User: The target is an ArsR family transcriptional regulator from Eubacteriales, possibly just one domain of it: MVEIFKGLSDENRLRIVNLLLYRELCVCDIEKILEISQSNASRHLNKLKSCGIIAQTKKAQWVFHRIDENFLKENQLLIQYLKVELQKNPQIQADLEKLKGHTITCIS

The starting design is an 89-residue minibinder: GKKIDAEEAILALFGIFEEILNEFKKAKKKKKKVDKAFRRKIRKKAAKRLKKVFRKARKRLPSARDRRYVRLMYRIFLAYFDAKIARIQ

Computed backbone of the complex, before any changes:
């Protein structure tokens, strides 16, 4: 449990988790939506993975990130409250608007 | 006081959460049965202690950005604690 809250104690990691609640994404999708470097995005994704919050799926030569299935099952209540509180945040609202218009760019 | 980062503040809140949850579990063992009044007492205690730690941590956070995210996590801790206490039989 403490590892989960360490994973959630950074703005960029909260933004990544929010996006992944809606869709699987590659690192380049996260780069573009958050407007951060690939190395910065990769560092945050690795932290979220080590905390047990996200998992990876390899599709051909691409790595897609998603919310971990066990994390979803065991933390449904936490995720429910995360969604509610995150939606009150202007940055989160902006990120979701970008996601709605976002075309996958990792495959180029 | 000394400045802290958001992770230190979140861990301090989590420390209080764990302490109160352990107190609840110990008290439950003594009573065998947990009634509505006991749950309400523990929830009030948790809210008071978490609020105190949050207020102290907030003063030591250097950026408005960090203060905003620690407040978000503080609200999540309150809601999560209430839900967890309600589910423990």
């Amino acid at each position: 449990m403490v590892e989960i809250f360490k994973g959630l104690s950074d703005e960029n990691r909260l933004r990544i988790v929010n996006l992944l609640l809606y869709r699987e994404l590659c690192v380049c999708d996260i780069e573009k939506i958050l407007e951060i470097s690939q190395s910065n995005a990769s560092r945050h994704l690795n932290k979220l993975k080590s905390c047990g919050i996200i998992a990876q799926t390899k599709k051909a030569q691409w790595v897609f990130h998603r919310i971990d299935e066990n994390f979803l099952k065991e933390n449904q209540l936490l995720i429910q409250y995360l969604k509610v509180e995150l939606q009150k945040n202007p940055q989160i609202q902006a990120d979701l608007e970008k996601l709605k218009g976002h075309t996958i760019t990792c495959i180029s | 006081g000394k400045k802290i980062d958001a992770e230190e503040a979140i861990l301090a809140l989590f420390g209080i959460f764990e302490e109160i949850l352990n107190e609840f579990k110990k008290a439950k063992k003594k009573k065998k049965k947990v009634d509505k009044a006991f749950r309400r007492k523990i929830r009030k205690k948790a809210a008071k202690r978490l609020k105190k730690v949050f207020r102290k941590a907030r003063k030591r956070l250097p950026s408005a950005r960090d203060r905003r995210y620690v407040r978000l996590m503080y609200r999540i801790f309150l809601a999560y604690f209430d839900a967890k206490i309600a589910r423990i039989q």

Where do they meet?

Advisor: The binder's first and third helices lie against a mostly helical site, formed by target residues between M1 and L14 and between L77 and L86. All structures and effects here are computed, with each effect resting on how a structure prediction rates the interface.

User: Binder L72, in the third helix, touches target E85. Is a variant with L to F at position 72 worth pursuing for binding?

Advisor: Not for binding, which is predicted to stay about the same. The ring reaches target L14 and L86 as well as E85, but binder R65 and R75 lose packing contacts, perhaps cancelling the gain.

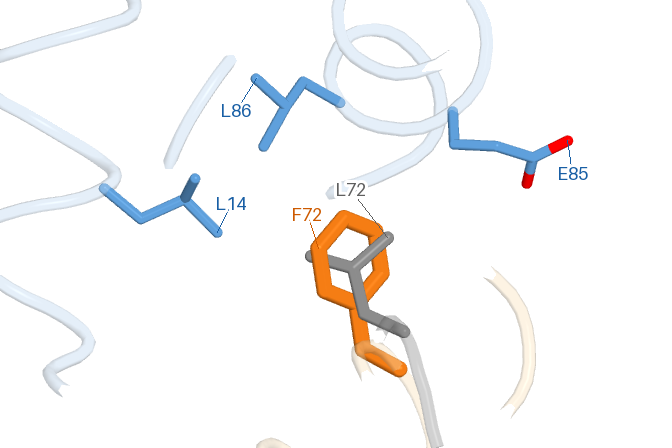
L to F at position 72 near target L14, E85 and L86, with the old side chain gray, the new one orange and target residues blue. The close-ups each come from a single predicted structure, whose polar contacts are dashed; the text follows the consensus of the predictions, so the two can differ.

User: Binder M73 rests on target F5 and L8. Does M to K at position 73 hurt binding?

Advisor: Yes, predicted binding suffers. The variant has no reliable pose, but a charge probably sits badly against those hydrophobic residues.

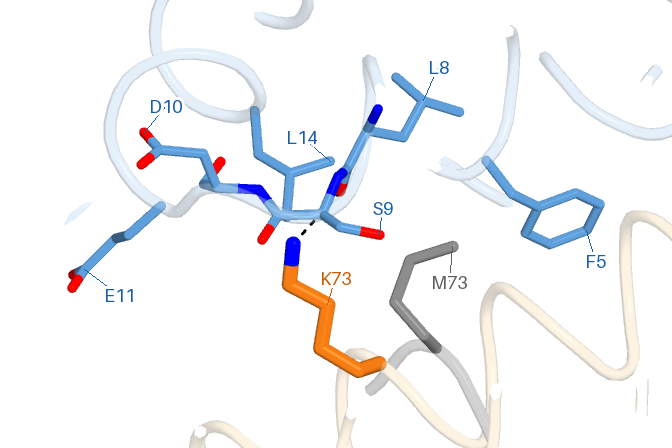
M to K at position 73, with target F5, L8 and L14.

User: Binder R87, at the third helix's far end, touches target L77. Does R to K at position 87 give a tighter or a looser binder?

Advisor: Neither, in the prediction. Lysine only grazes L77, suggesting that this contact matters little.

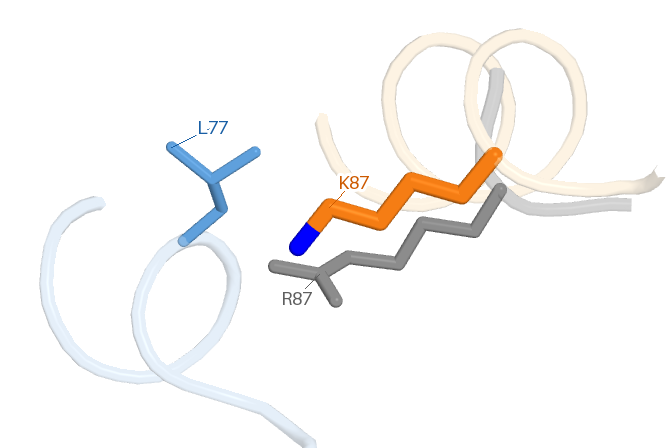
R to K at position 87 beside target L77, with the old binder laid onto the new pose.

User: Binder Y69, in the third helix, lies against target E11 and L14. Claim: a variant with Y to R at position 69 binds about as well as the working design. True or false?

Advisor: True, as modelled. Its pose is uncertain, so there is no telling whether arginine pairs with the target's nearby acids.

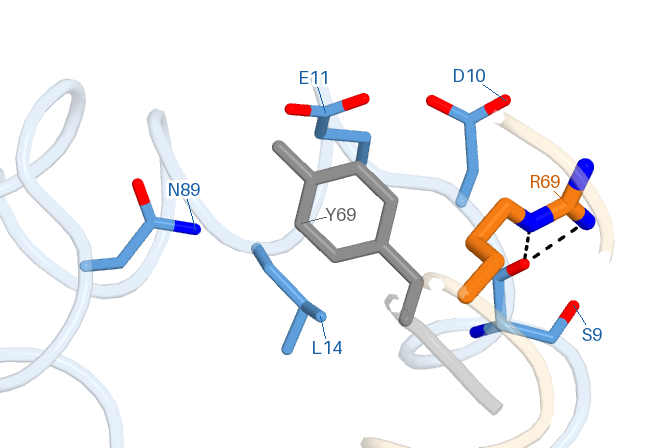
Y to R at position 69, with target D10, E11 and L14.

User: Binder A79 touches target Y81. True or false: A to I at position 79 would cost some binding.

Advisor: False; binding is predicted to hold. No dependable pose shows how the larger side chain fits.

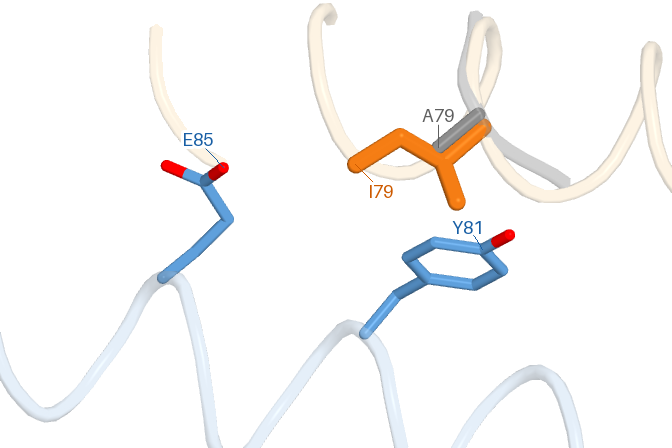
A to I at position 79 near target Y81 and E85, with the variant laid onto the earlier design's pose.

User: In the binder's first helix, I10 touches target S9. Is I to T at position 10 worth pursuing?

Advisor: Not for predicted binding, which hardly changes. The smaller, more polar threonine only brushes S9, while binder M73 picks up target L14.

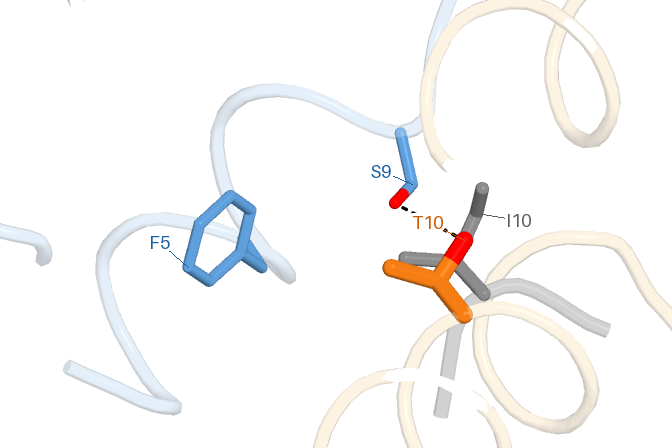
I to T at position 10, with target F5 and S9.

User: Binder R65 lies against target E11 and forms a salt bridge with it. Does R to H at position 65 hurt?

Advisor: No, computed binding is essentially unchanged. Histidine is mostly neutral, so the bridge may be dispensable, though the pose is too uncertain to confirm that.

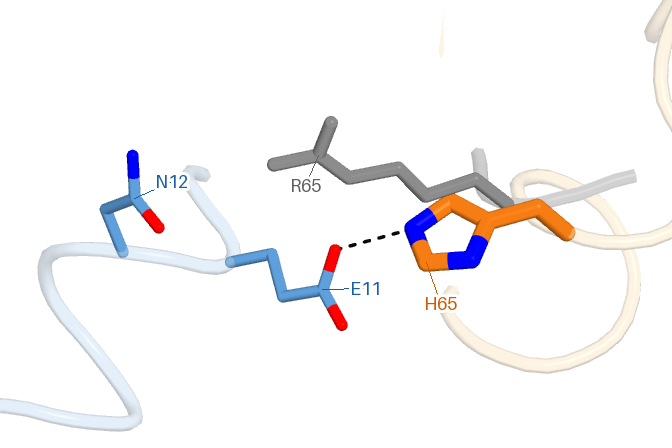
H in place of R at position 65, with target E11 and N12.

User: Binder Y80 covers target M1, F5 and L78. Is the variant with Y to K at position 80 tighter or looser?

Advisor: Looser, by prediction, and without a trustworthy pose. A thin, charged side chain is probably a poor substitute for a ring on this hydrophobic patch. The starting sequence remains the working design.

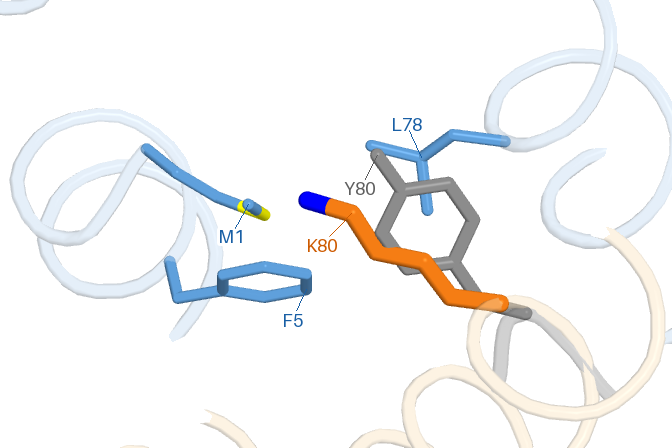
Y to K at position 80 near target M1, F5 and L78, with the variant laid onto the earlier design's pose.

User: Back to binder Y69, against target E11 and L14. Claim: Y to M at position 69 leaves binding about equal. True or false?

Advisor: False; this variant is predicted to bind far better and becomes the working design. Methionine keeps both contacts and adds target S9 and D10. Elsewhere, binder E7 gains target K6, binder I76 gains target Y81, and binder Y80 trades target F5 for L77. A flexible, uncharged side chain may settle here better than either a rigid ring or a charged arginine.

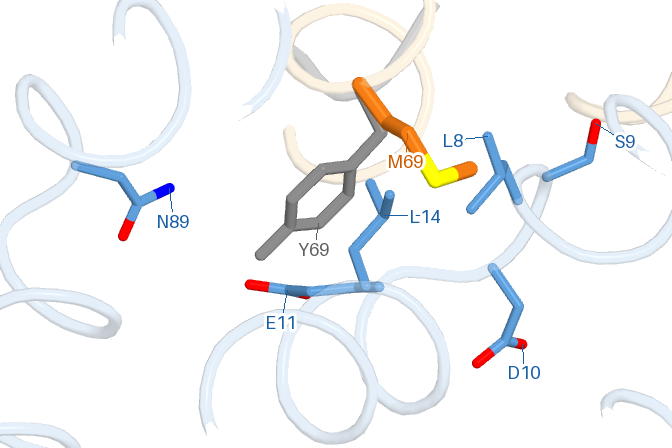
Y to M at position 69, with target S9, D10, E11 and L14.

User: Binder I10 still touches target S9. True or false: I to V at position 10 would cost some binding.

Advisor: False; predicted binding improves, and the edit joins M69 in the working design. Valine touches target F5 as well as S9. A smaller side chain that stays nonpolar may fit best, although the similarly sized threonine was tried before M69 was present, so the comparison is imperfect.

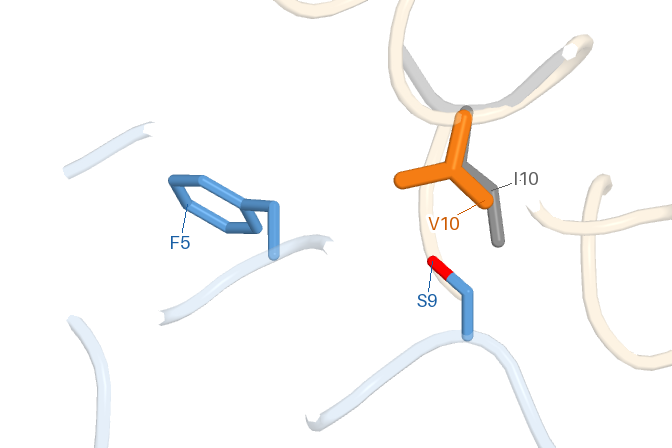
I to V at position 10, with target F5 and S9.

User: Next door, binder L11 rests on target K6. Is L to E at position 11 worth pursuing?

Advisor: No, it is predicted to bind worse. The glutamate forms a salt bridge with K6, and binder E7 and R75 form others with target R13 and E85. However, binder E7 loses target S9, binder L72 loses target L86, and binder Y80 swaps target M1 for F5. Exposed charge pairs may not repay the lost packing.

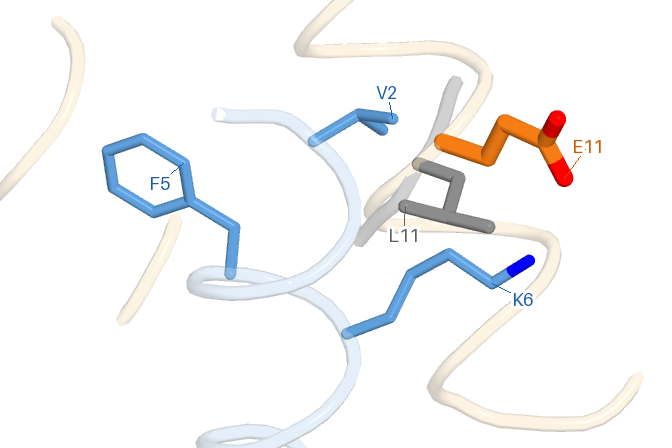
L to E at position 11, with target V2, F5 and K6.

User: Binder F14, in the first helix, contacts target M1, V2 and F5. Does F to H at position 14 hurt?

Advisor: No, modelled binding stays about level. Histidine keeps M1 and F5 but loses V2, while binder M73 gains target L14 and binder Y80 loses M1. A smaller ring seems sufficient, but F14 stays.

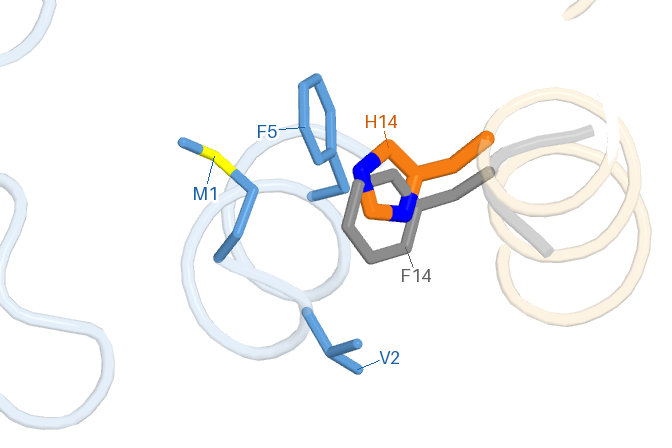
F to H at position 14, with target M1, V2 and F5.

User: Binder K31 sits in a loop without steady target contact. Is K to G at position 31 tighter or looser?

Advisor: Neither; predicted affinity matches the working design. Glycine makes no lasting contact either, which likely explains it.

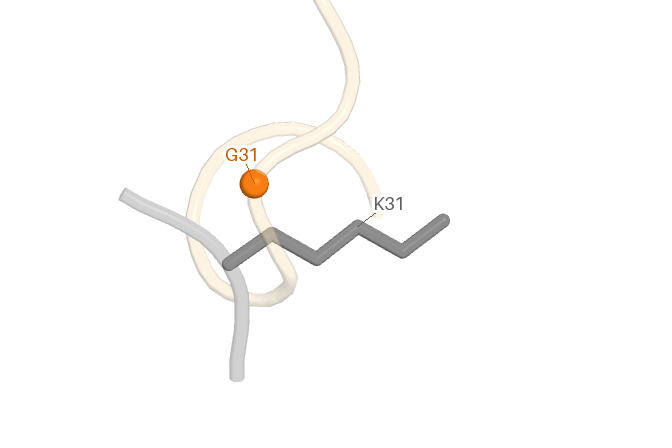
K to G at position 31, with no target residue close enough to be drawn.

User: Binder A86, in the third helix, has no consistent target contact. Claim: A to Q at position 86 leaves binding about equal. True or false?

Advisor: True, in the prediction. Even the longer glutamine finds no regular partner on the target.

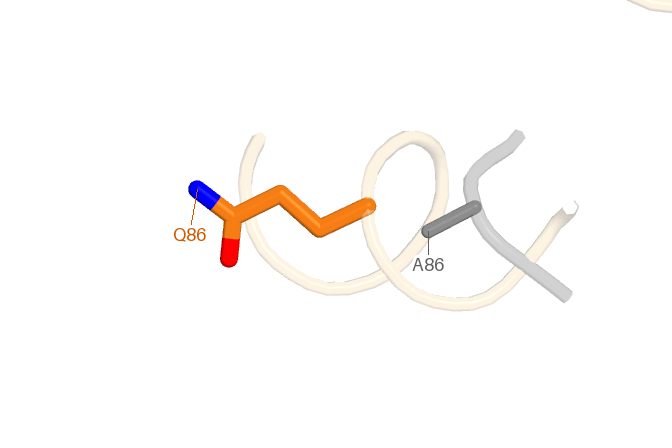
A to Q at position 86, with no target residue near enough to show.

User: Binder I76, midway along that helix's contact face, touches target L82 and E85. True or false: I to V at position 76 would cost some binding.

Advisor: False; it gains predicted binding and enters the working design. Valine keeps both contacts and touches target Y81. Less bulk may let the helices sit closer, but isoleucine can also reach Y81, so contacts alone don't explain the gain.

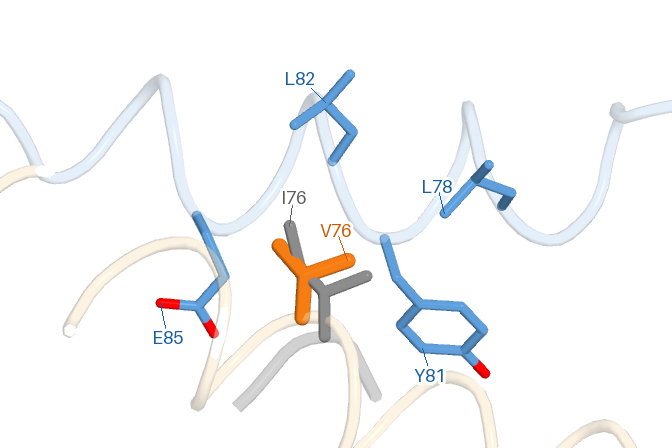
I to V at position 76, with target Y81, L82 and E85.

User: With V76 in place, binder L11 still rests on target K6. Is L to E at position 11 worth pursuing now?

Advisor: No, predicted binding is far worse. The salt bridges from this glutamate to target K6 and from binder E7 to target R13 reappear, and binder Y80 gains target F5. But binder R68 loses its bridge to target E11, and binder M69 loses target D10. Both results suggest that leucine's packing helps seat the binder in a way the charge pair cannot.

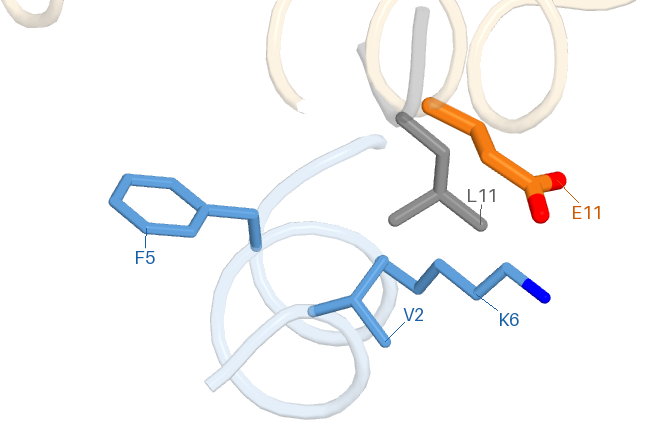
L to E at position 11, with target V2, F5 and K6.

User: Which design is best overall, and what does this target want?

Advisor: The best combines Y to M at position 69, I to V at position 10 and I to V at position 76. It has a confidently modelled interface and is predicted to bind far better than the start: GKKIDAEEAVLALFGIFEEILNEFKKAKKKKKKVDKAFRRKIRKKAAKRLKKVFRKARKRLPSARDRRMVRLMYRVFLAYFDAKIARIQ

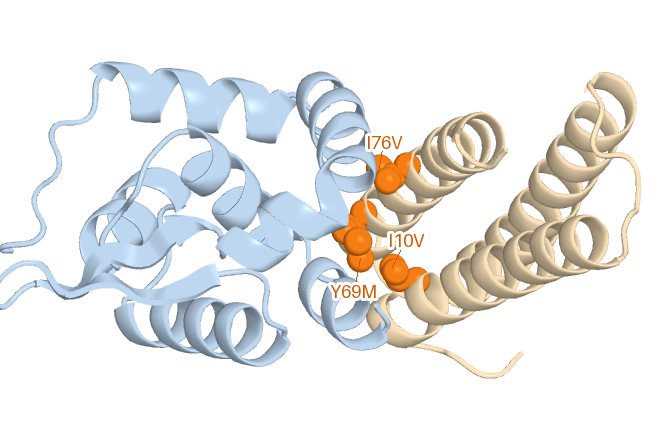
The final complex, with the target pale blue, the binder pale orange and side chains that differ from the start as orange spheres.

The predictions favor well-fitted, largely nonpolar packing. On the binder, that means flexible methionine at 69 against target S9, D10 and L14, and compact valines at 10, against target S9, and at 76, against target Y81, L82 and E85. They also favor keeping binder L11 on target K6, binder M73 on target F5, and the ring of binder Y80 on target L77 and L78.

Binder positions 14, 31, 65, 72, 79, 86 and 87 tolerate the edits tried without a predicted gain, though the poses for 65 and 79 are uncertain. What the predictions disfavor is lysine at 73 or 80 and glutamate at 11, where a charge replaces a packing side chain, even when it makes a salt bridge.